Client: A phenylalanine juts from a helix at the binding site of this target, the CheY-like receiver domain of a bacterial response regulator.

The target is: MARILIAEDERDIRELIIFTLEFGGFQVLSATNGEEAVELARQHRPDLIILDVRMPKMTGYEACRLLKSQEETRSIPVVFLSAKGQEAEIRQGMEAGADAYILKPFAPDELIQQVRAILDRRTPTPR

The starting minibinder is: LNRPPVYTKRERARFLAFMARILRISRGGVLFDMAERTFNFFGPEFLRSRPTPEERREFEEIRRSFAEIRAERAAQ

Structure prediction before any mutation:
Amino acid sequence: MARILIAEDERDIRELIIFTLEFGGFQVLSATNGEEAVELARQHRPDLIILDVRMPKMTGYEACRLLKSQEETRSIPVVFLSAKGQEAEIRQGMEAGADAYILKPFAPDELIQQVRAILDRRTPTPR
Amino acid sequence: LNRPPVYTKRERARFLAFMARILRISRGGVLFDMAERTFNFFGPEFLRSRPTPEERREFEEIRRSFAEIRAERAAQ
Repeated sequence: MARILIAEDERDIRELIIFTLEFGGFQVLSATNGEEAVELARQHRPDLIILDVRMPKMTGYEACRLLKSQEETRSIPVVFLSAKGQEAEIRQGMEAGADAYILKPFAPDELIQQVRAILDRRTPTPR
Repeated sequence: LNRPPVYTKRERARFLAFMARILRISRGGVLFDMAERTFNFFGPEFLRSRPTPEERREFEEIRRSFAEIRAERAAQ
């Protein structure tokens, strides 16, 4: 069972995402800001990380940069959640190595399918 | 034989309470739109889990509330 880390500062949106991912068959870790997300990612080594673009303390862009700069976490796929009008932040995150983005509001199947697609694309470990 | 249902009693209660809470605090915007999409996506599974008559009445009230708010927004 794949383990997903979600970082989202708005409680009700975070709870919707947790509910969706759990129903999709994933284990979920949650963070309320980018700093907590980076720490939890280092500690737990999730299979995929979902970051809201804008969060207090550390933005999703800043968290993505940090995750991709560290050996322990750089291989973990990152998906952004964005709002309309955040195209510049999304571009910066994709340049920093994020794997995809999803625009809010989204339907549960969009999130679940995107997560599954990314996990299925992961590079096999070399022999 | 004794397989757990898709939604357990606890999961049904969580679903209803969560949707009711969102409807108390939001009538539009990203939170409302995501909650409505979540309700519509998971509603069939909730109903297949054989909710009690009371749980079904709560579900239908929530459905009606989403529809009423959507209609109000369209009229503005």

What holds them together?

Consultant: Two binder helices cover that residue, target F19, along with its neighbours L16 and F23 and the target loop from K104 to A107. All structures and binding outcomes here are computed, with no experiment behind them.

Client: Does F18E/I22Y/I25Y, in the binder's first helix, weaken the interaction?

Consultant: No, the predicted interaction is essentially unaffected. Binder position 18 leaves target D12, E15 and L16 for F19, while the tyrosines at 22 and 25 add hydrogen bonds to the target's L16 backbone and D12, respectively. Gains may offset losses, and the start remains the running best.

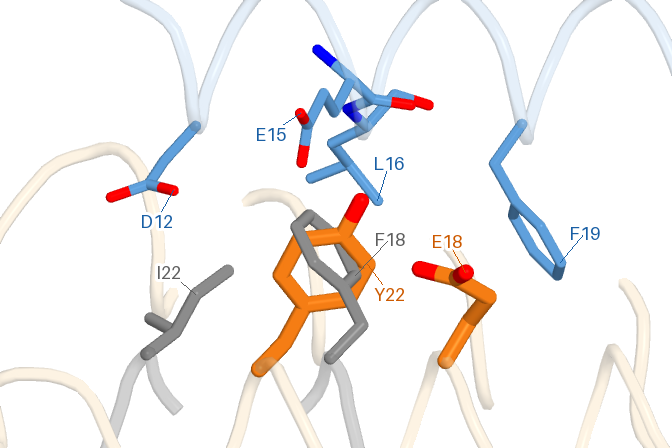
F18E and I22Y beside target D12, E15, L16 and F19, with old side chains gray, new ones orange and target residues blue. Each close-up shows one of several predicted models, with close polar atoms joined by dashes; only those that persist from model to model count as bonds in the text.

Client: Would Y7M strengthen the binder's grip?

Consultant: Yes, it greatly strengthens predicted binding. In the loop before the first helix, tyrosine rests against target F23, whereas methionine reaches target F19, as binder E11 now does too. A flexible, nonpolar chain may fit this aromatic patch better than a rigid ring. This candidate becomes the running best.

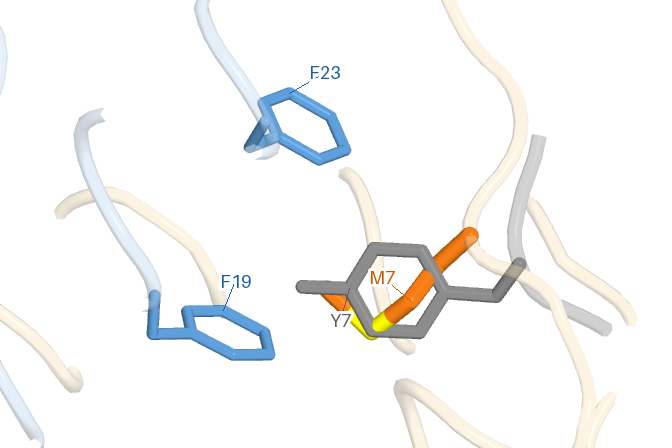
Y7M beside target F19 and F23.

Client: Does the R14N/F18I/L31Q candidate bind more tightly than the running best?

Consultant: No, it is predicted to bind far less tightly. Beforehand, binder F18 meets target L16 and F19, binder L31 meets target D12, and binder R14 has no consistent partner. The candidate cannot be placed reliably, so neither its contacts nor the responsible mutation can be identified.

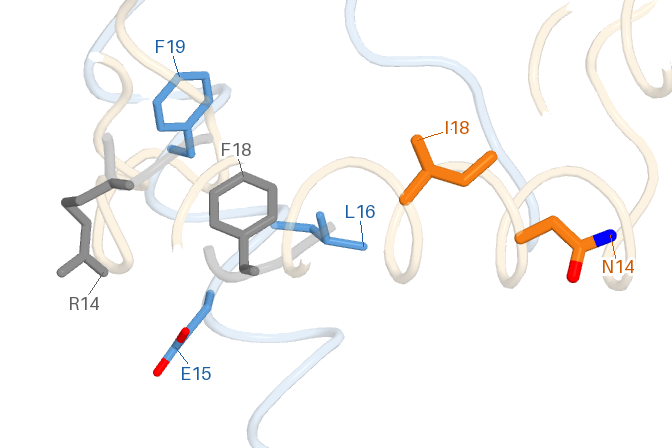
F18I and R14N, overlaid on the earlier design's pose, near target E15, L16 and F19.

Client: Does F42Y, in the second helix, weaken the interaction?

Consultant: Yes, it weakens the modelled interaction. The phenylalanine nestles among target F19, T20, F23 and P108. Tyrosine hydrogen-bonds to the backbone of target T20 and G24 but loses F19 and P108, suggesting that accommodating the hydroxyl draws the ring from its nonpolar seat.

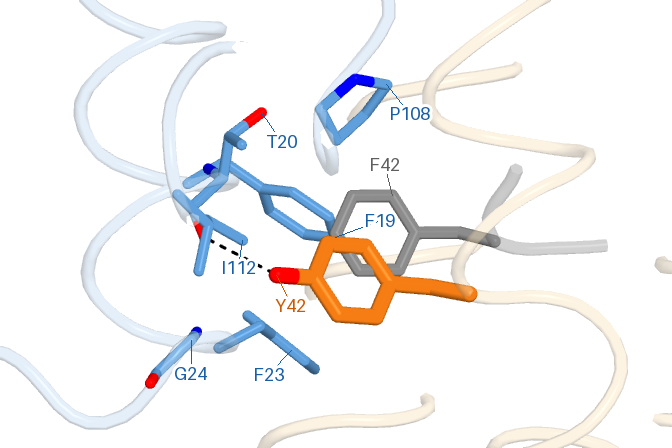
F42Y among target F19, T20, F23, G24 and P108.

Client: Would I22F/T38F/F41N strengthen the grip?

Consultant: No, the predicted grip is much weaker. Binder position 22 keeps its partners, 38 adds target F19 to L16 and P108, and 41 stays against target P108 and D109 while gaining hydrogen bonding to D109. Binder M7 and E11 lose target F19. Crowding by the new rings or loss of the old one could be responsible.

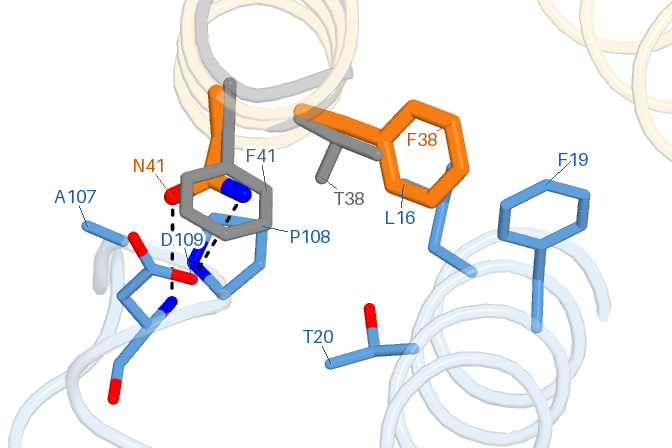
T38F and F41N near target L16, F19, P108 and D109.

Client: Does the R3L candidate bind more tightly than the running best?

Consultant: No, it is expected to bind about as tightly. Neither arginine nor leucine at this loop position holds a lasting contact with the target, which probably explains the indifference. The running best still carries only Y7M.

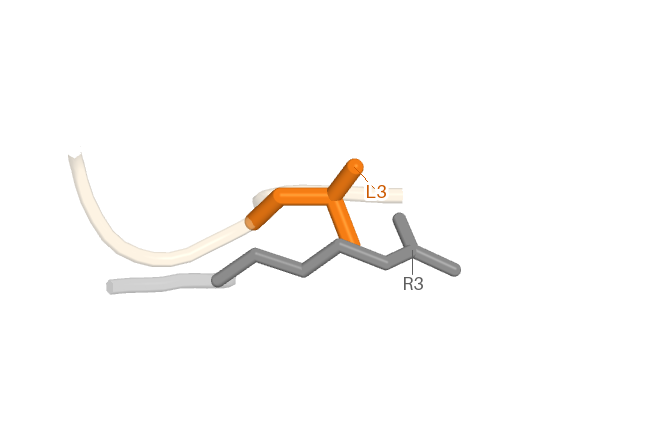
R3L, with no target residue close enough to draw.

Client: Does F15D, in the first helix, weaken the interaction?

Consultant: Yes, the predicted interaction weakens sharply. Binder F15 lies against target F19. Aspartate still reaches it, but offers a charge where the ring offers a broad nonpolar face, and binder M7 and E11 lose that target residue.

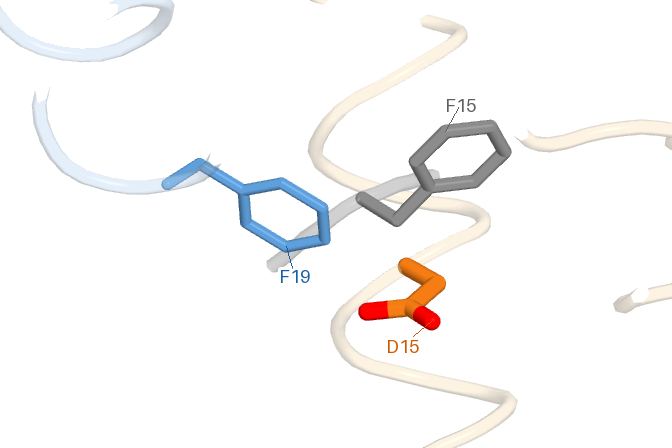
F15D beside target F19.

Client: Would F15A strengthen the grip?

Consultant: No, it greatly weakens the computed grip. Alanine also touches target F19, but binder M7, E11 and F18 all lose it. Since an uncharged replacement suffers too, the missing ring is probably the shared problem.

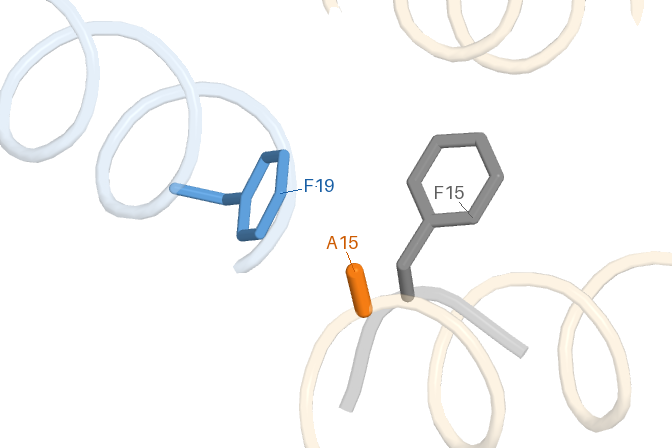
F15A beside target F19.

Client: Does R21E/I25N/L31R bind more tightly than the running best?

Consultant: No, far less tightly, by prediction. In the running best, binder R21 forms salt bridges with target D12 and E15, while binder L31 touches that aspartate and I25 grazes it. The mutations rearrange charge around this acidic patch, but the candidate's position is too uncertain for contacts to explain the loss.

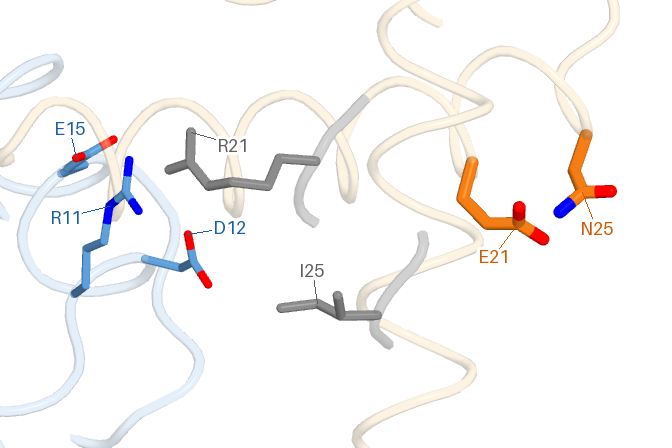
R21E and I25N, overlaid on the earlier design's pose, near target R11, D12 and E15.

Client: Does V30Q, in the second helix, weaken the interaction?

Consultant: Yes, predicted binding falls steeply. Valine leans on target K104, and glutamine keeps that contact while adding a hydrogen bond to its backbone. The contacts don't explain the fall, though stripping water from a longer, polar side chain may cost more than the bond returns.

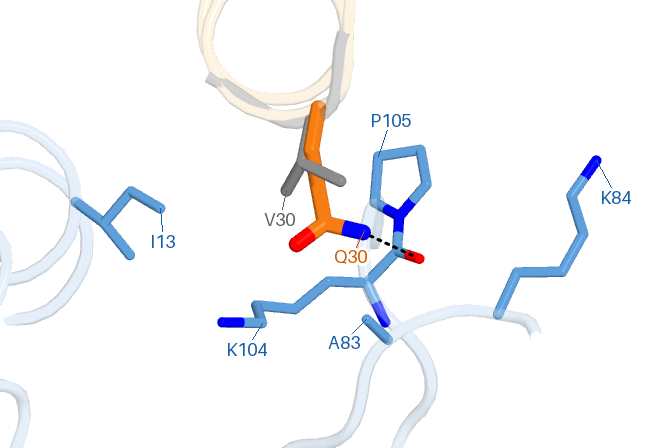
V30Q near target I13, K104 and P105.

Client: Would R21N strengthen the grip?

Consultant: No, predicted binding stays roughly where it is. Salt bridges to target D12 and E15 give way to a hydrogen bond with D12, but a positive charge close to target R11 also disappears. These effects may cancel, and the mutation is not kept.

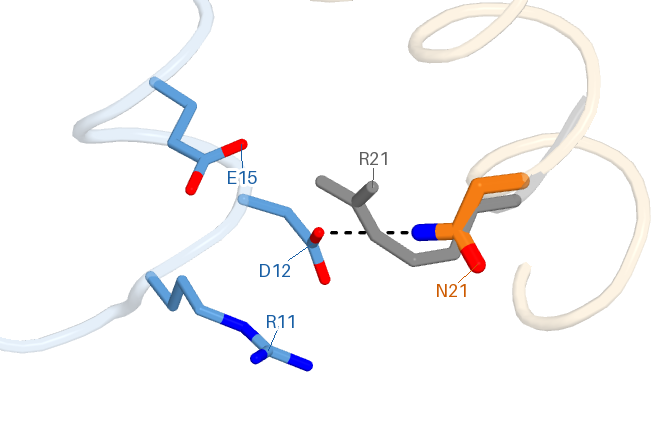
R21N beside target R11, D12 and E15.

Client: Does the P5A candidate bind more tightly than the running best?

Consultant: No, about as tightly in the prediction. The loop proline sits against target F23, which alanine only brushes. Binder M7 shifts from target F19 to F23, perhaps compensating. Proline stays.

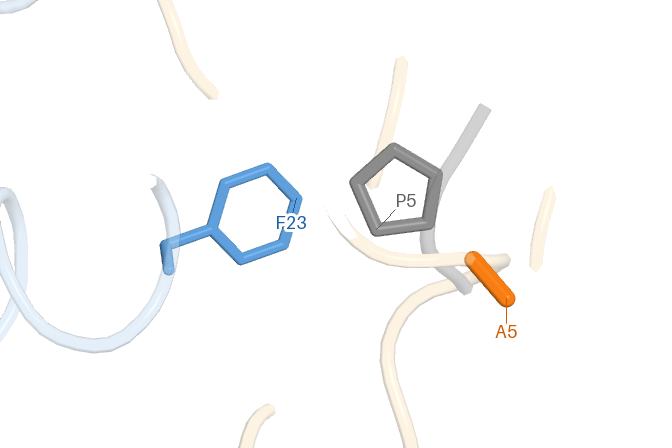
P5A beside target F23.

Client: Does R3L/F18L/I62K weaken the interaction?

Consultant: No, the predicted interaction tightens, making this the running best. At binder position 18, phenylalanine contacts target L16 and F19, whereas leucine contacts E15 and L16. Binder M7 and E11 move from target F19 to F23, and binder L31 gains target I13.

Position 62, in the binder's third helix, has no stable target contact, and R3L alone changes little. A better fit by the smaller leucine at 18 is therefore plausible, but no candidate isolates it. All three mutations carry forward.

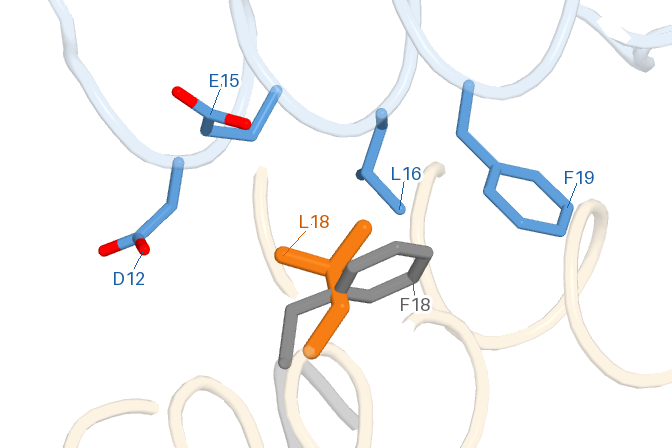
F18L near target D12, E15, L16 and F19.

Client: Would L1Q/M34W/F42W strengthen the grip?

Consultant: No, the modelled grip is far weaker. The binder's first residue loses a glancing contact with target R116. At 34, methionine touches target P105 and F106, while tryptophan gives up P105, reaches I13, L16, I17 and K104, and hydrogen-bonds to the F106 backbone. Tryptophan at 42 adds target I112. Despite their wider reach, the rings may be too bulky to let the helix settle.

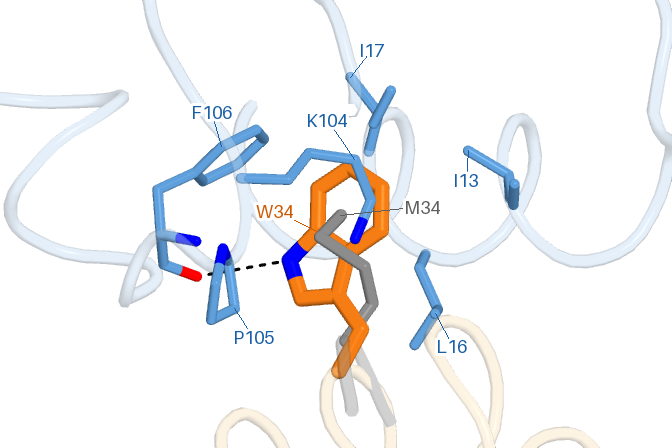
M34W among target I13, L16, I17, K104, P105 and F106.

Client: Does adding just R21E make the running best bind more tightly?

Consultant: No, expected binding is about the same. Arginine pairs with target D12 while sitting near the like-charged R11, and glutamate does the reverse. Either charge apparently meets both attraction and repulsion. Arginine stays.

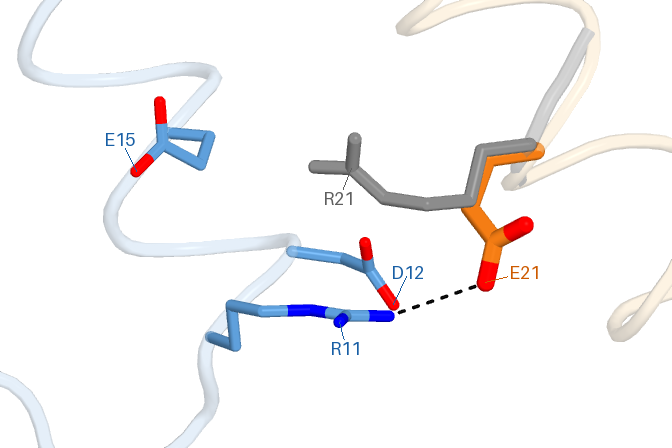
R21E beside target R11, D12 and E15.

Client: Does L1Y/M34F/F42Y weaken the interaction?

Consultant: Yes, it severely weakens the predicted interaction. The mutations alter the binder's slight touch on target R116, its methionine against target P105 and F106, and its ring amid target F19, T20, F23 and P108. No dependable arrangement emerges to show new contacts. F42Y is unfavorable alone and may contribute, but its share is unknown.

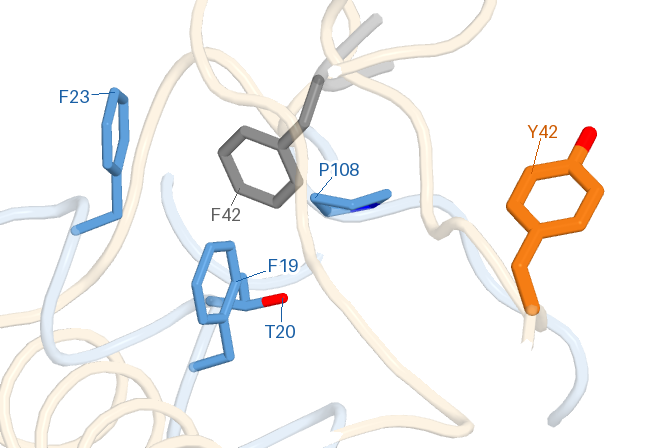
F42Y, overlaid on the earlier design's pose, near target F19, T20, F23 and P108.

Client: Which candidate is best overall?

Consultant: The one carrying R3L/Y7M/F18L/I62K, which has a confidently modelled interface and far better predicted binding than the start.

Its sequence is: LNLPPVMTKRERARFLALMARILRISRGGVLFDMAERTFNFFGPEFLRSRPTPEERREFEEKRRSFAEIRAERAAQ

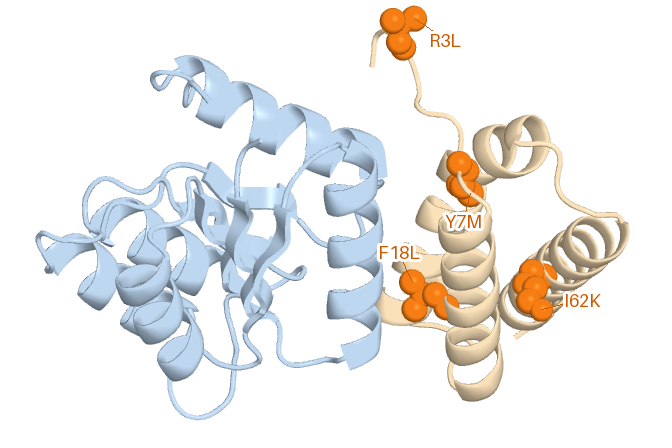
The final complex, with the target pale blue, the binder pale orange and side chains that differ from the start as orange spheres.

Client: What does this target want from a binder?

Consultant: The predictions favor well-fitted nonpolar cover over target L16, F19, F23 and P108. On the binder, that means phenylalanines at 15 and 42, flexible methionine at 7 and probably leucine at 18. Against the target's K104 to F106 stretch, they favor valine at binder position 30 and, less certainly, methionine at 34. Binder position 21 tolerates either charge or a neutral amide, and 3 and 5 accept the replacements tried.

They argue against removing the ring at binder position 15, adding polar groups at 30 or 42 and, judging only from combined mutations, putting bulky rings at 34 or 38. Extra hydrogen bonds or contacts do not by themselves mean tighter predicted binding.